Side-chain chemistry of a nanobody against a phage tail assembly protein

The chemical problem at this site, on a phage tail assembly protein from Burkholderiaceae, is a mixed surface. Aromatic, acidic and basic side chains lie close together on helices and a neighboring loop, and a binder has to compensate for the water it strips from any polar group it covers.

Target sequence, possibly a single domain: MDSNVDSNVASDATDRVDSVTIRLNYPATFDGVVRDTLTLRRPKVRDMRAAQKIAPGDEEGQELAIFAALAGVSPNDLEGMDLGDYHRVQDAYFRLTSAGKNQPENAQGAGKAAA

Starting nanobody (VHH): EVQLVESGGGLVQPGGSLRLSCAASGFTILFRIMSWVRQAPGKGLEWIGRIFIDDGIDYNPSLQSLVTISRDNSKNTLYLQMNSLRAEDTATYYCARIELLGLIVMDYWGQGTTVTVSS

In silico complex, binder last:
């Protein structure tokens, strides 16, 4: 039912971004298949919490875990990507999660001042 | 240790221009999403824009005609060019580093540089 939502119901359906697809400049292997794209779904709080459990205290490992979960691939396969393509995934993730957020709402206490 | 140092602020007349700099150390801005924000006296933070790792830039639509973000990776420095300044652009201007995960979107930012637009 949700995948076949009737579009004649005018609500927040326009401009909503539910996923992002990244075209890889250097195709990589995922689950034994060479692919030239990755698609990330929107993250949920449980995805972040799951990544924290998988790689406690390891920010890079948490990032790999959440990207893998969102893309439906293994973290080990992500490590095989071109680094530049991985950076493009990072940019895409931020755009996906910051859609409609043009304010630093989570910059509480401004982080640490560069001192 | 991560540092961000903003500079280039000062007193400027309405209609004037100013270029702000943000010198970063302890990390490479080439591999981070970076942002400019400002805070006018007595008001909350206002996002100006952000530059992505691929050099793509998103601007606050209300400021887009007034500002240009750029960076010089060889100097590890982020820039904010501001033109046609108005009294309402009086604020402390900060650069900040974006954190992709966690509750804090901007994990490091500097002490800021103050711009005063006054005739």
């Amino acid at each position: 039912m949700d995948s076949n939502v009737d579009s004649n119901v005018a609500s927040d359906a326009t401009d909503r971004v539910d996923s992002v697809t990244i075209r890889l400049n250097y195709p990589a292997t995922f689950d034994g298949v060479v692919r030239d794209t990755l698609t990330l779904r929107r993250p949920k709080v449980r995805d972040m919490r799951a990544a924290q459990k998988i790689a406690p205290g390891d920010e890079e490992g948490q990032e790999l875990a959440i990207f893998a979960a969102l893309a439906g691939v293994s973290p080990n396969d992500l490590e095989g990507m071109d680094l530049g393509d991985y950076h493009r995934v990072q940019d895409a993730y931020f755009r996906l999660t910051s859609a409609g957020k043009n304010q630093p709402e989570n910059a509480q206490g401004a982080g640490k001042a560069a001192a | 240790e991560v540092q961000l140092v903003e500079s280039g602020g000062g007193l400027v007349q309405p209609g004037g221009s100013l270029r702000l700099s943000c010198a970063a150390s302890g990390f490479t801005i080439l591999f981070r999403i970076m942002s400019w924000v400002r805070q006018a006296p007595g008001k909350g933070l206002e996002w100006i824009g952000r530059i992505f790792i691929d050099d793509g830039i998103d601007y606050n639509p209300s400021l887009q005609s007034l500002v240009t973000i750029s960076r010089d990776n060889s100097k590890n420095t982020l820039y904010l060019q501001m033109n046609s300044l108005r009294a309402e652009d009086t604020a402390t201007y900060y650069c900040a580093r974006i954190e992709l995960l966690g509750l804090i979107v901007m994990d490091y930012w500097g002490q800021g540089t103050t711009v005063t637009v006054s005739s």

All structures and outcomes here were computed, by comparing predicted interfaces, and none was measured. Numbering is sequential along each chain, with no antibody scheme. Each variant was made from the best design so far, called the baseline.

With I53V and E99D, predicted binding weakened. Binder I53 in CDR2 had rested against target H87, Q90 and D91, with a backbone hydrogen bond to D91, while binder E99 in CDR3 sat near the like-charged target E59. The variant could not be placed reliably. Valine offers less packing surface and aspartate keeps the negative charge, but the two effects could not be separated.

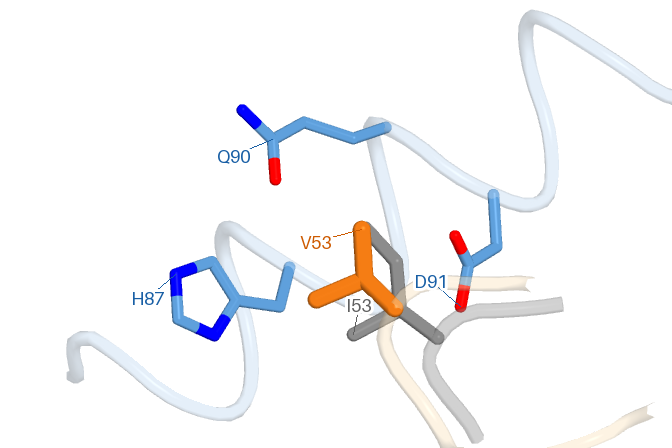
I53V beside target H87, Q90 and D91, with the old side chain gray, the new one orange and target residues blue. Dashes in these pictures mark polar contacts in a single prediction; the discussion ignores those that don't recur across predictions.

Y108A amounted to a predicted setback. Binder Y108 in CDR3 had made no consistent target contact, yet the alanine variant had no dependable binding mode. The contacts do not explain this, though the ring may have supported the loop's shape.

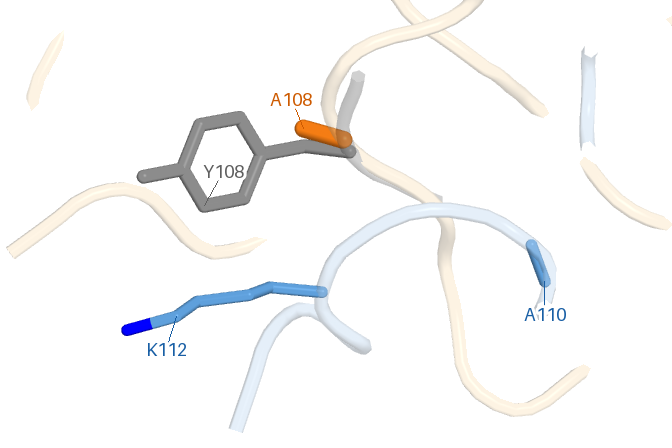
Y108A laid onto the earlier design's pose, near target A110 and K112.

The I98V variant lost predicted affinity. Binder I98 in CDR3 had packed against target F94, and with valine the complex became uncertain. The mutation removed just one carbon, which suggests that the fit against this ring had little slack.

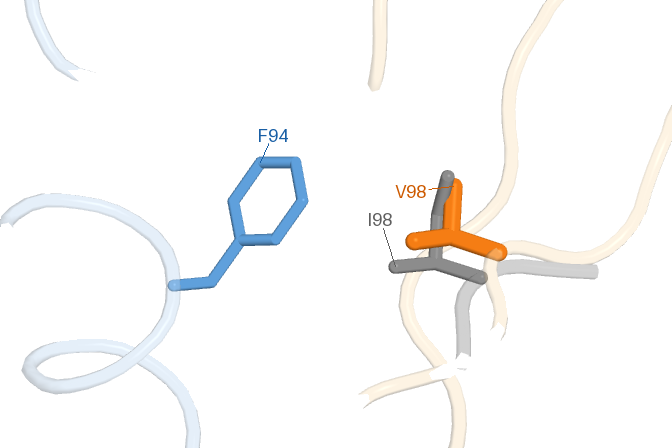
I98V beside target F94.

For L103G, predicted affinity was higher than the baseline's. Binder L103 in CDR3 had only grazed target N106, and the glycine just brushed target F94 and S98. The pose shifted: binder L100 left target Q90, Y93 and F94 for E59, and binder D107 came near that same acid. These contacts do not obviously explain a gain, but glycine may have allowed a more comfortable backbone turn. L103G was carried forward.

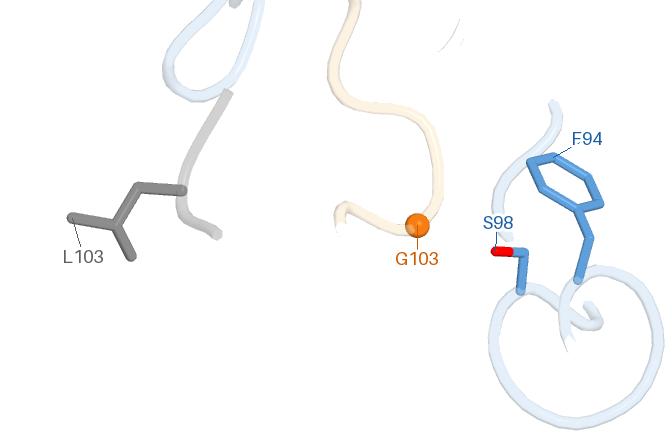
L103G near target F94 and S98, with the old binder laid onto the new pose.

The I104L variant underperformed the baseline in modelled binding. Binder I104 in CDR3 had lain against target K101 and P104. Leucine kept K101, lost P104 and reached target F94, S98, N102 and E105. Touching more residues did not help, perhaps because isoleucine's branching near the backbone suited the loop better.

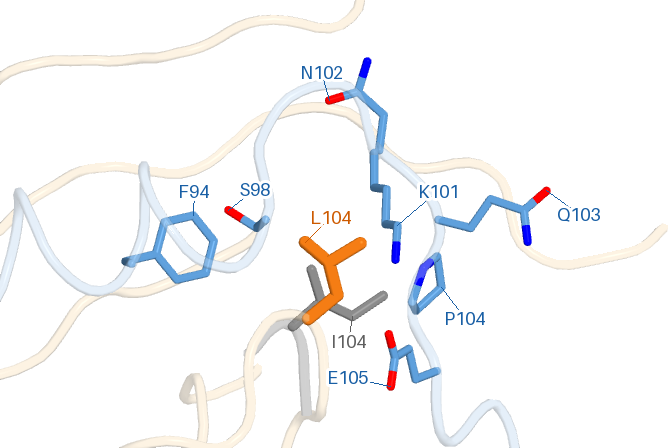
I104L among target F94, S98, K101, N102, P104 and E105.

With F52L, computed binding weakened. Binder F52 in CDR2 had covered target D91, F94 and R95, and the leucine variant found no convincing placement. Leucine is also hydrophobic, but probably could not replace a flat ring lying against aromatic and arginine side chains.

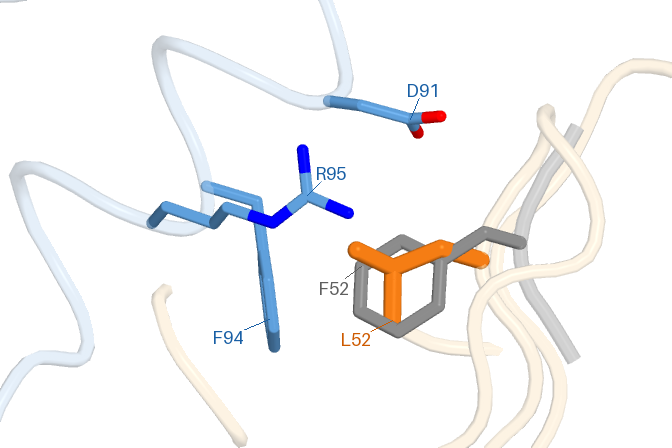
F52L beside target D91, F94 and R95.

Taken together, D55G and E99R were a predicted improvement. Binder position 55 in CDR2 had no stable target contact before or after. Binder R99 packed against target E59, where glutamate had placed a like charge. The pose moved, and binder R32 formed a salt bridge with E59, binder D58 replaced D54 as the salt-bridge partner of target R95, and binder L100 left E59 and regained target Q90. Relief of repulsion is a plausible reason, although neither mutation was tested alone. Both were kept.

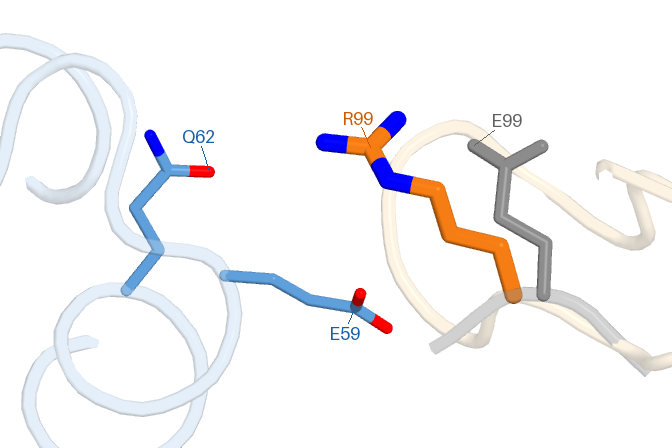
E99R beside target E59 and Q62.

The variant with I53L and D58Y lost a great deal of predicted affinity. In CDR2, binder I53 had fitted against target H87, Q90 and D91, and binder D58 had paired with target R95. No reliable complex emerged. Leucine changed the branching and tyrosine removed the charge, so either or both could have been responsible.

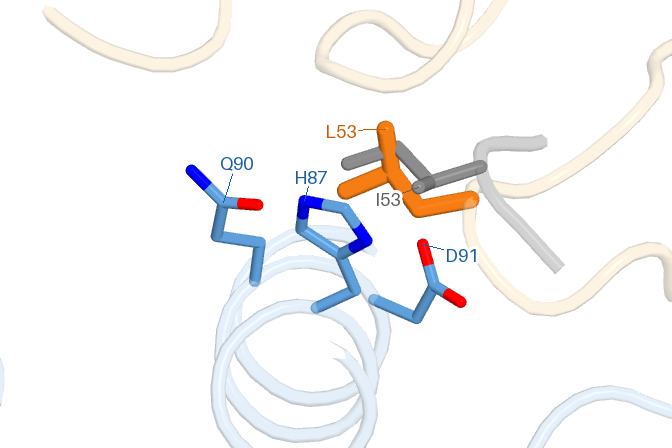
I53L beside target H87, Q90 and D91.

For D58E with L100D, expected affinity was far lower than the baseline's. Binder D58 had bridged to target R95, and binder L100 in CDR3 had nestled against target Q90, Y93 and F94. The variant's placement was unresolved. Burying a carboxylate against aromatic rings seems the likelier cost, but the longer acid at 58 may also have mattered.

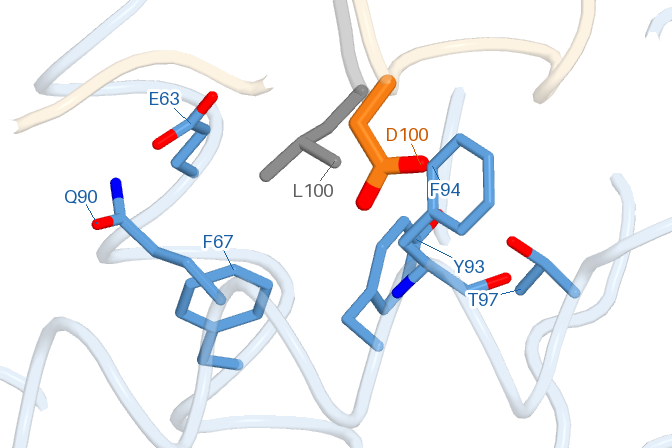
L100D laid onto the earlier design's pose, near target E63, F67, Q90, Y93, F94 and T97.

The D58H variant fell short of the baseline in predicted binding. Binder D58's salt bridge to target R95 gave way to a glancing contact. Histidine is mostly uncharged at neutral pH, so this single mutation suggests that the ion pair was useful in this baseline.

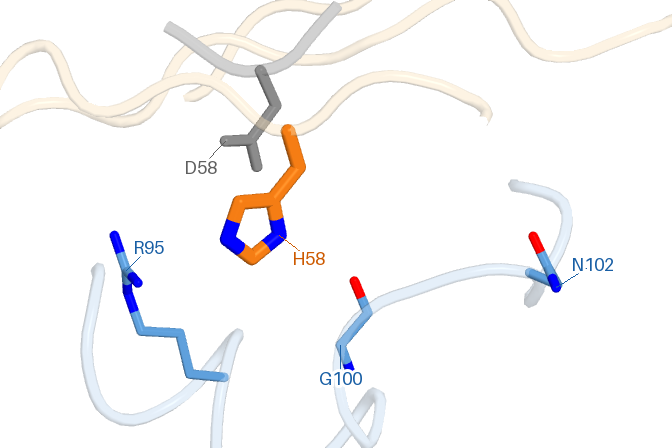
D58H near target R95, G100 and N102.

With F52A, modelled binding weakened sharply. Alanine removed the binder ring that had spanned target D91, F94 and R95, and no trustworthy pose remained. A methyl group presumably left much of that space empty.

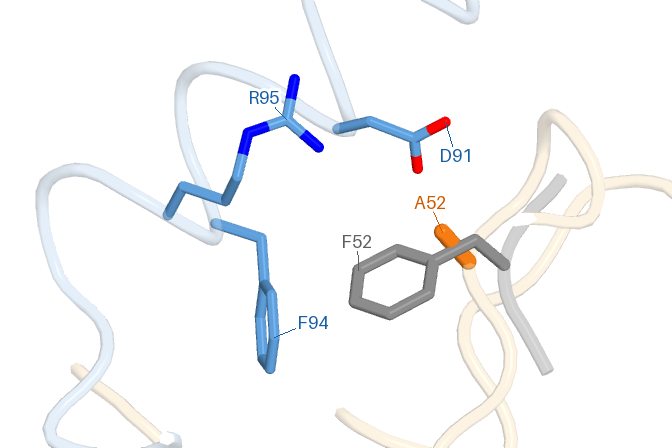
F52A beside target D91, F94 and R95.

F52Y came out as a neutral change in the prediction. Tyrosine kept the contacts with target D91, F94 and R95, consistent with the ring being what mattered. The salt bridge to R95 passed from binder D58 back to D54, and binder L100 picked up target E63. The baseline retained phenylalanine.

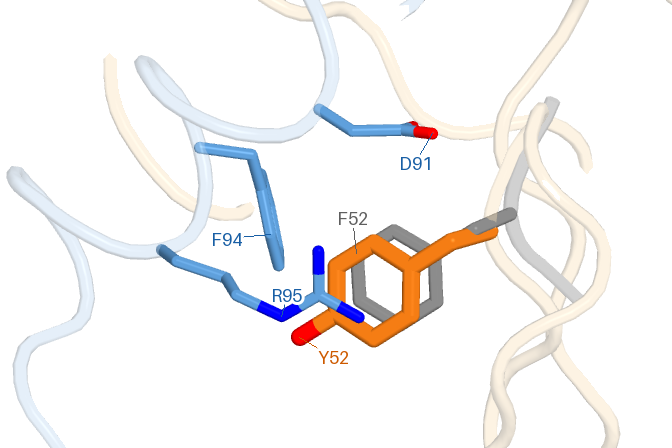
F52Y beside target D91, F94 and R95.

The D54S variant gained predicted affinity. Binder D54 in CDR2 had made a backbone hydrogen bond to target D91 while holding its own negative charge close to that acid. Serine kept the backbone bond and added a side-chain hydrogen bond to D91, so a repelling neighbor apparently became a partner. Binder framework residue Q111 also met target A114. D54S joined the baseline.

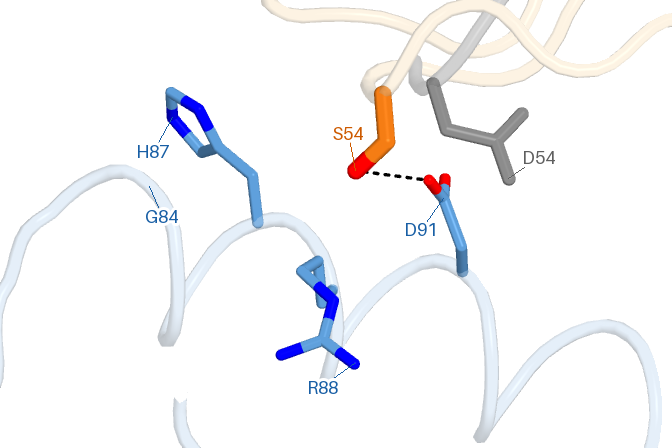
D54S near target G84, H87, R88 and D91.

For S35R, computed affinity was far below the baseline's. Binder S35 in CDR1 had hydrogen-bonded to target E105, and the arginine variant could not be positioned with confidence. A positive charge facing glutamate looks attractive on paper, but there was probably no room for so long a side chain.

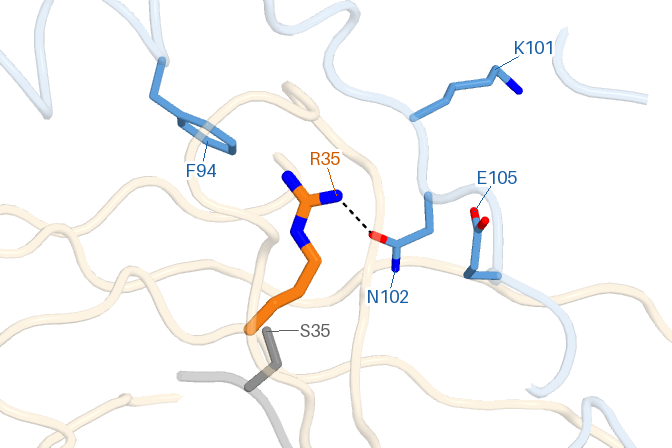
S35R near target F94, K101, N102 and E105.

The variant with F31T and Y59N roughly matched the baseline in predicted binding. Binder F31 in CDR1 had leaned on target H87, whereas threonine made no lasting contact. Binder position 59 in CDR2 had none either way, and binder Q111 lost target A114. Both lost contacts therefore looked dispensable, but neither mutation was adopted.

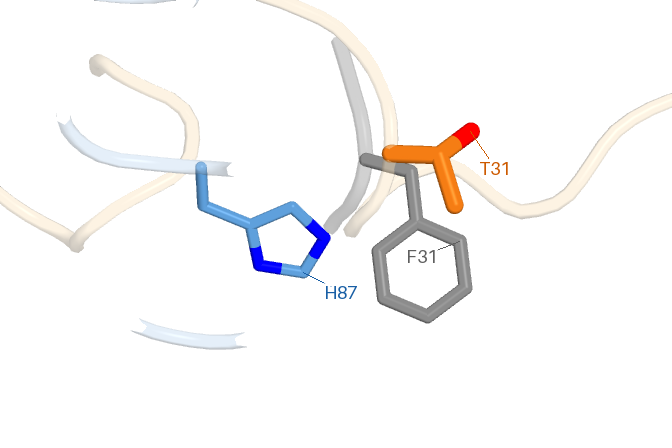
F31T beside target H87.

With F52L, now on the baseline carrying S54, G55 and R99, predicted binding weakened again. This time leucine could be placed, and it reached target D91 and F94 but not R95. Binder R99 and D107 drew away from target E59, and binder W109 traded target A107 for K112. A loss in both backgrounds supports a preference for an aromatic ring.

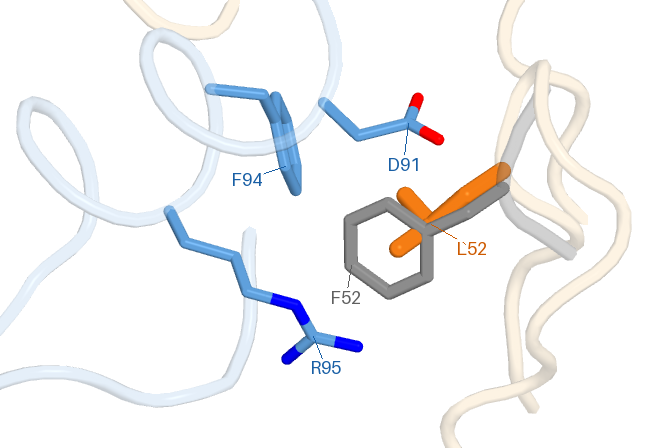
F52L with target D91, F94 and R95.

I33T was a large predicted setback. Binder I33 in CDR1 had pressed against target F94, and the variant had no well-defined pose. Threonine has similar branching but is smaller and polar, so it likely gave up packing while bringing a hydroxyl into a greasy spot.

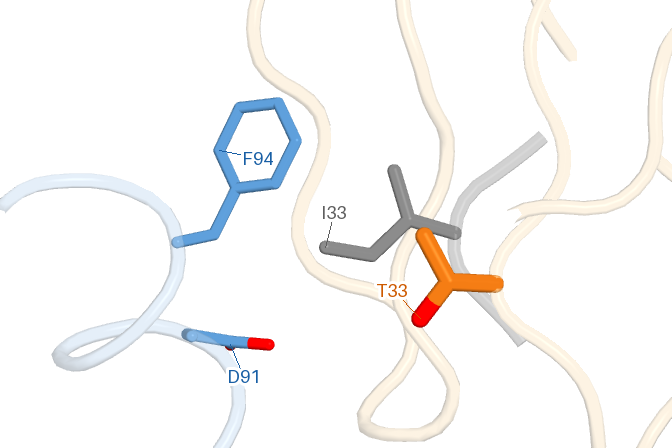
I33T near target D91 and F94.

The R32I variant lost predicted affinity by a wide margin. Binder R32 in CDR1 had formed a salt bridge with target E59, while isoleucine held no persistent contact. Binder R99 and D107 also left E59, and binder P61 met target N102. R32 may thus have anchored that whole side of the interface.

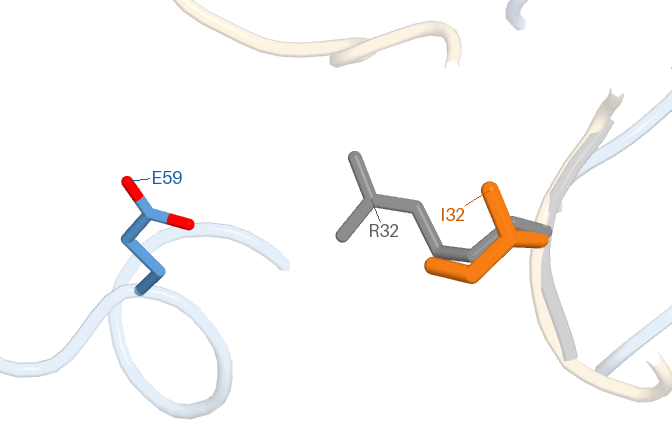
R32I beside target E59.

The best design overall carried D54S, D55G, E99R and L103G. It ranked far above the start in predicted binding, and its interface was modelled with confidence.

Final sequence: EVQLVESGGGLVQPGGSLRLSCAASGFTILFRIMSWVRQAPGKGLEWIGRIFISGGIDYNPSLQSLVTISRDNSKNTLYLQMNSLRAEDTATYYCARIRLLGGIVMDYWGQGTTVTVSS

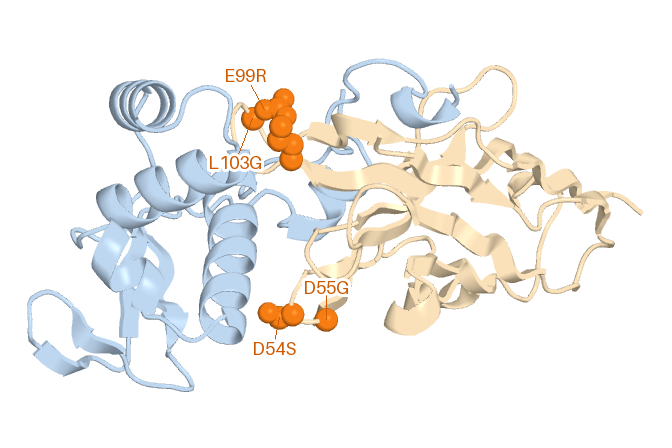
The whole final complex, with the target pale blue, the binder pale orange and side chains that differ from the start as orange spheres.

The predictions favored a close hydrophobic fit around target F94, with isoleucine at binder 33 and 98 and an aromatic ring, phenylalanine or tyrosine, at 52. Isoleucine was also preferred to leucine at binder 104, and glycine to leucine at 103. Binder I53 and L100 packed along the same target helix, although they were only changed alongside other residues.

Around that core, the predictions favored matched polar partners: binder R32, and probably R99, facing target E59; binder D58 facing target R95; and small hydroxyls at binder 54 and 35 for target D91 and E105. They argued against shrinking the core side chains or making them polar, setting an acid beside target D91, removing the charge at binder 32 or 58, and putting a bulky residue at 35. They also favored keeping binder Y108, even though it made no consistent contact with the target.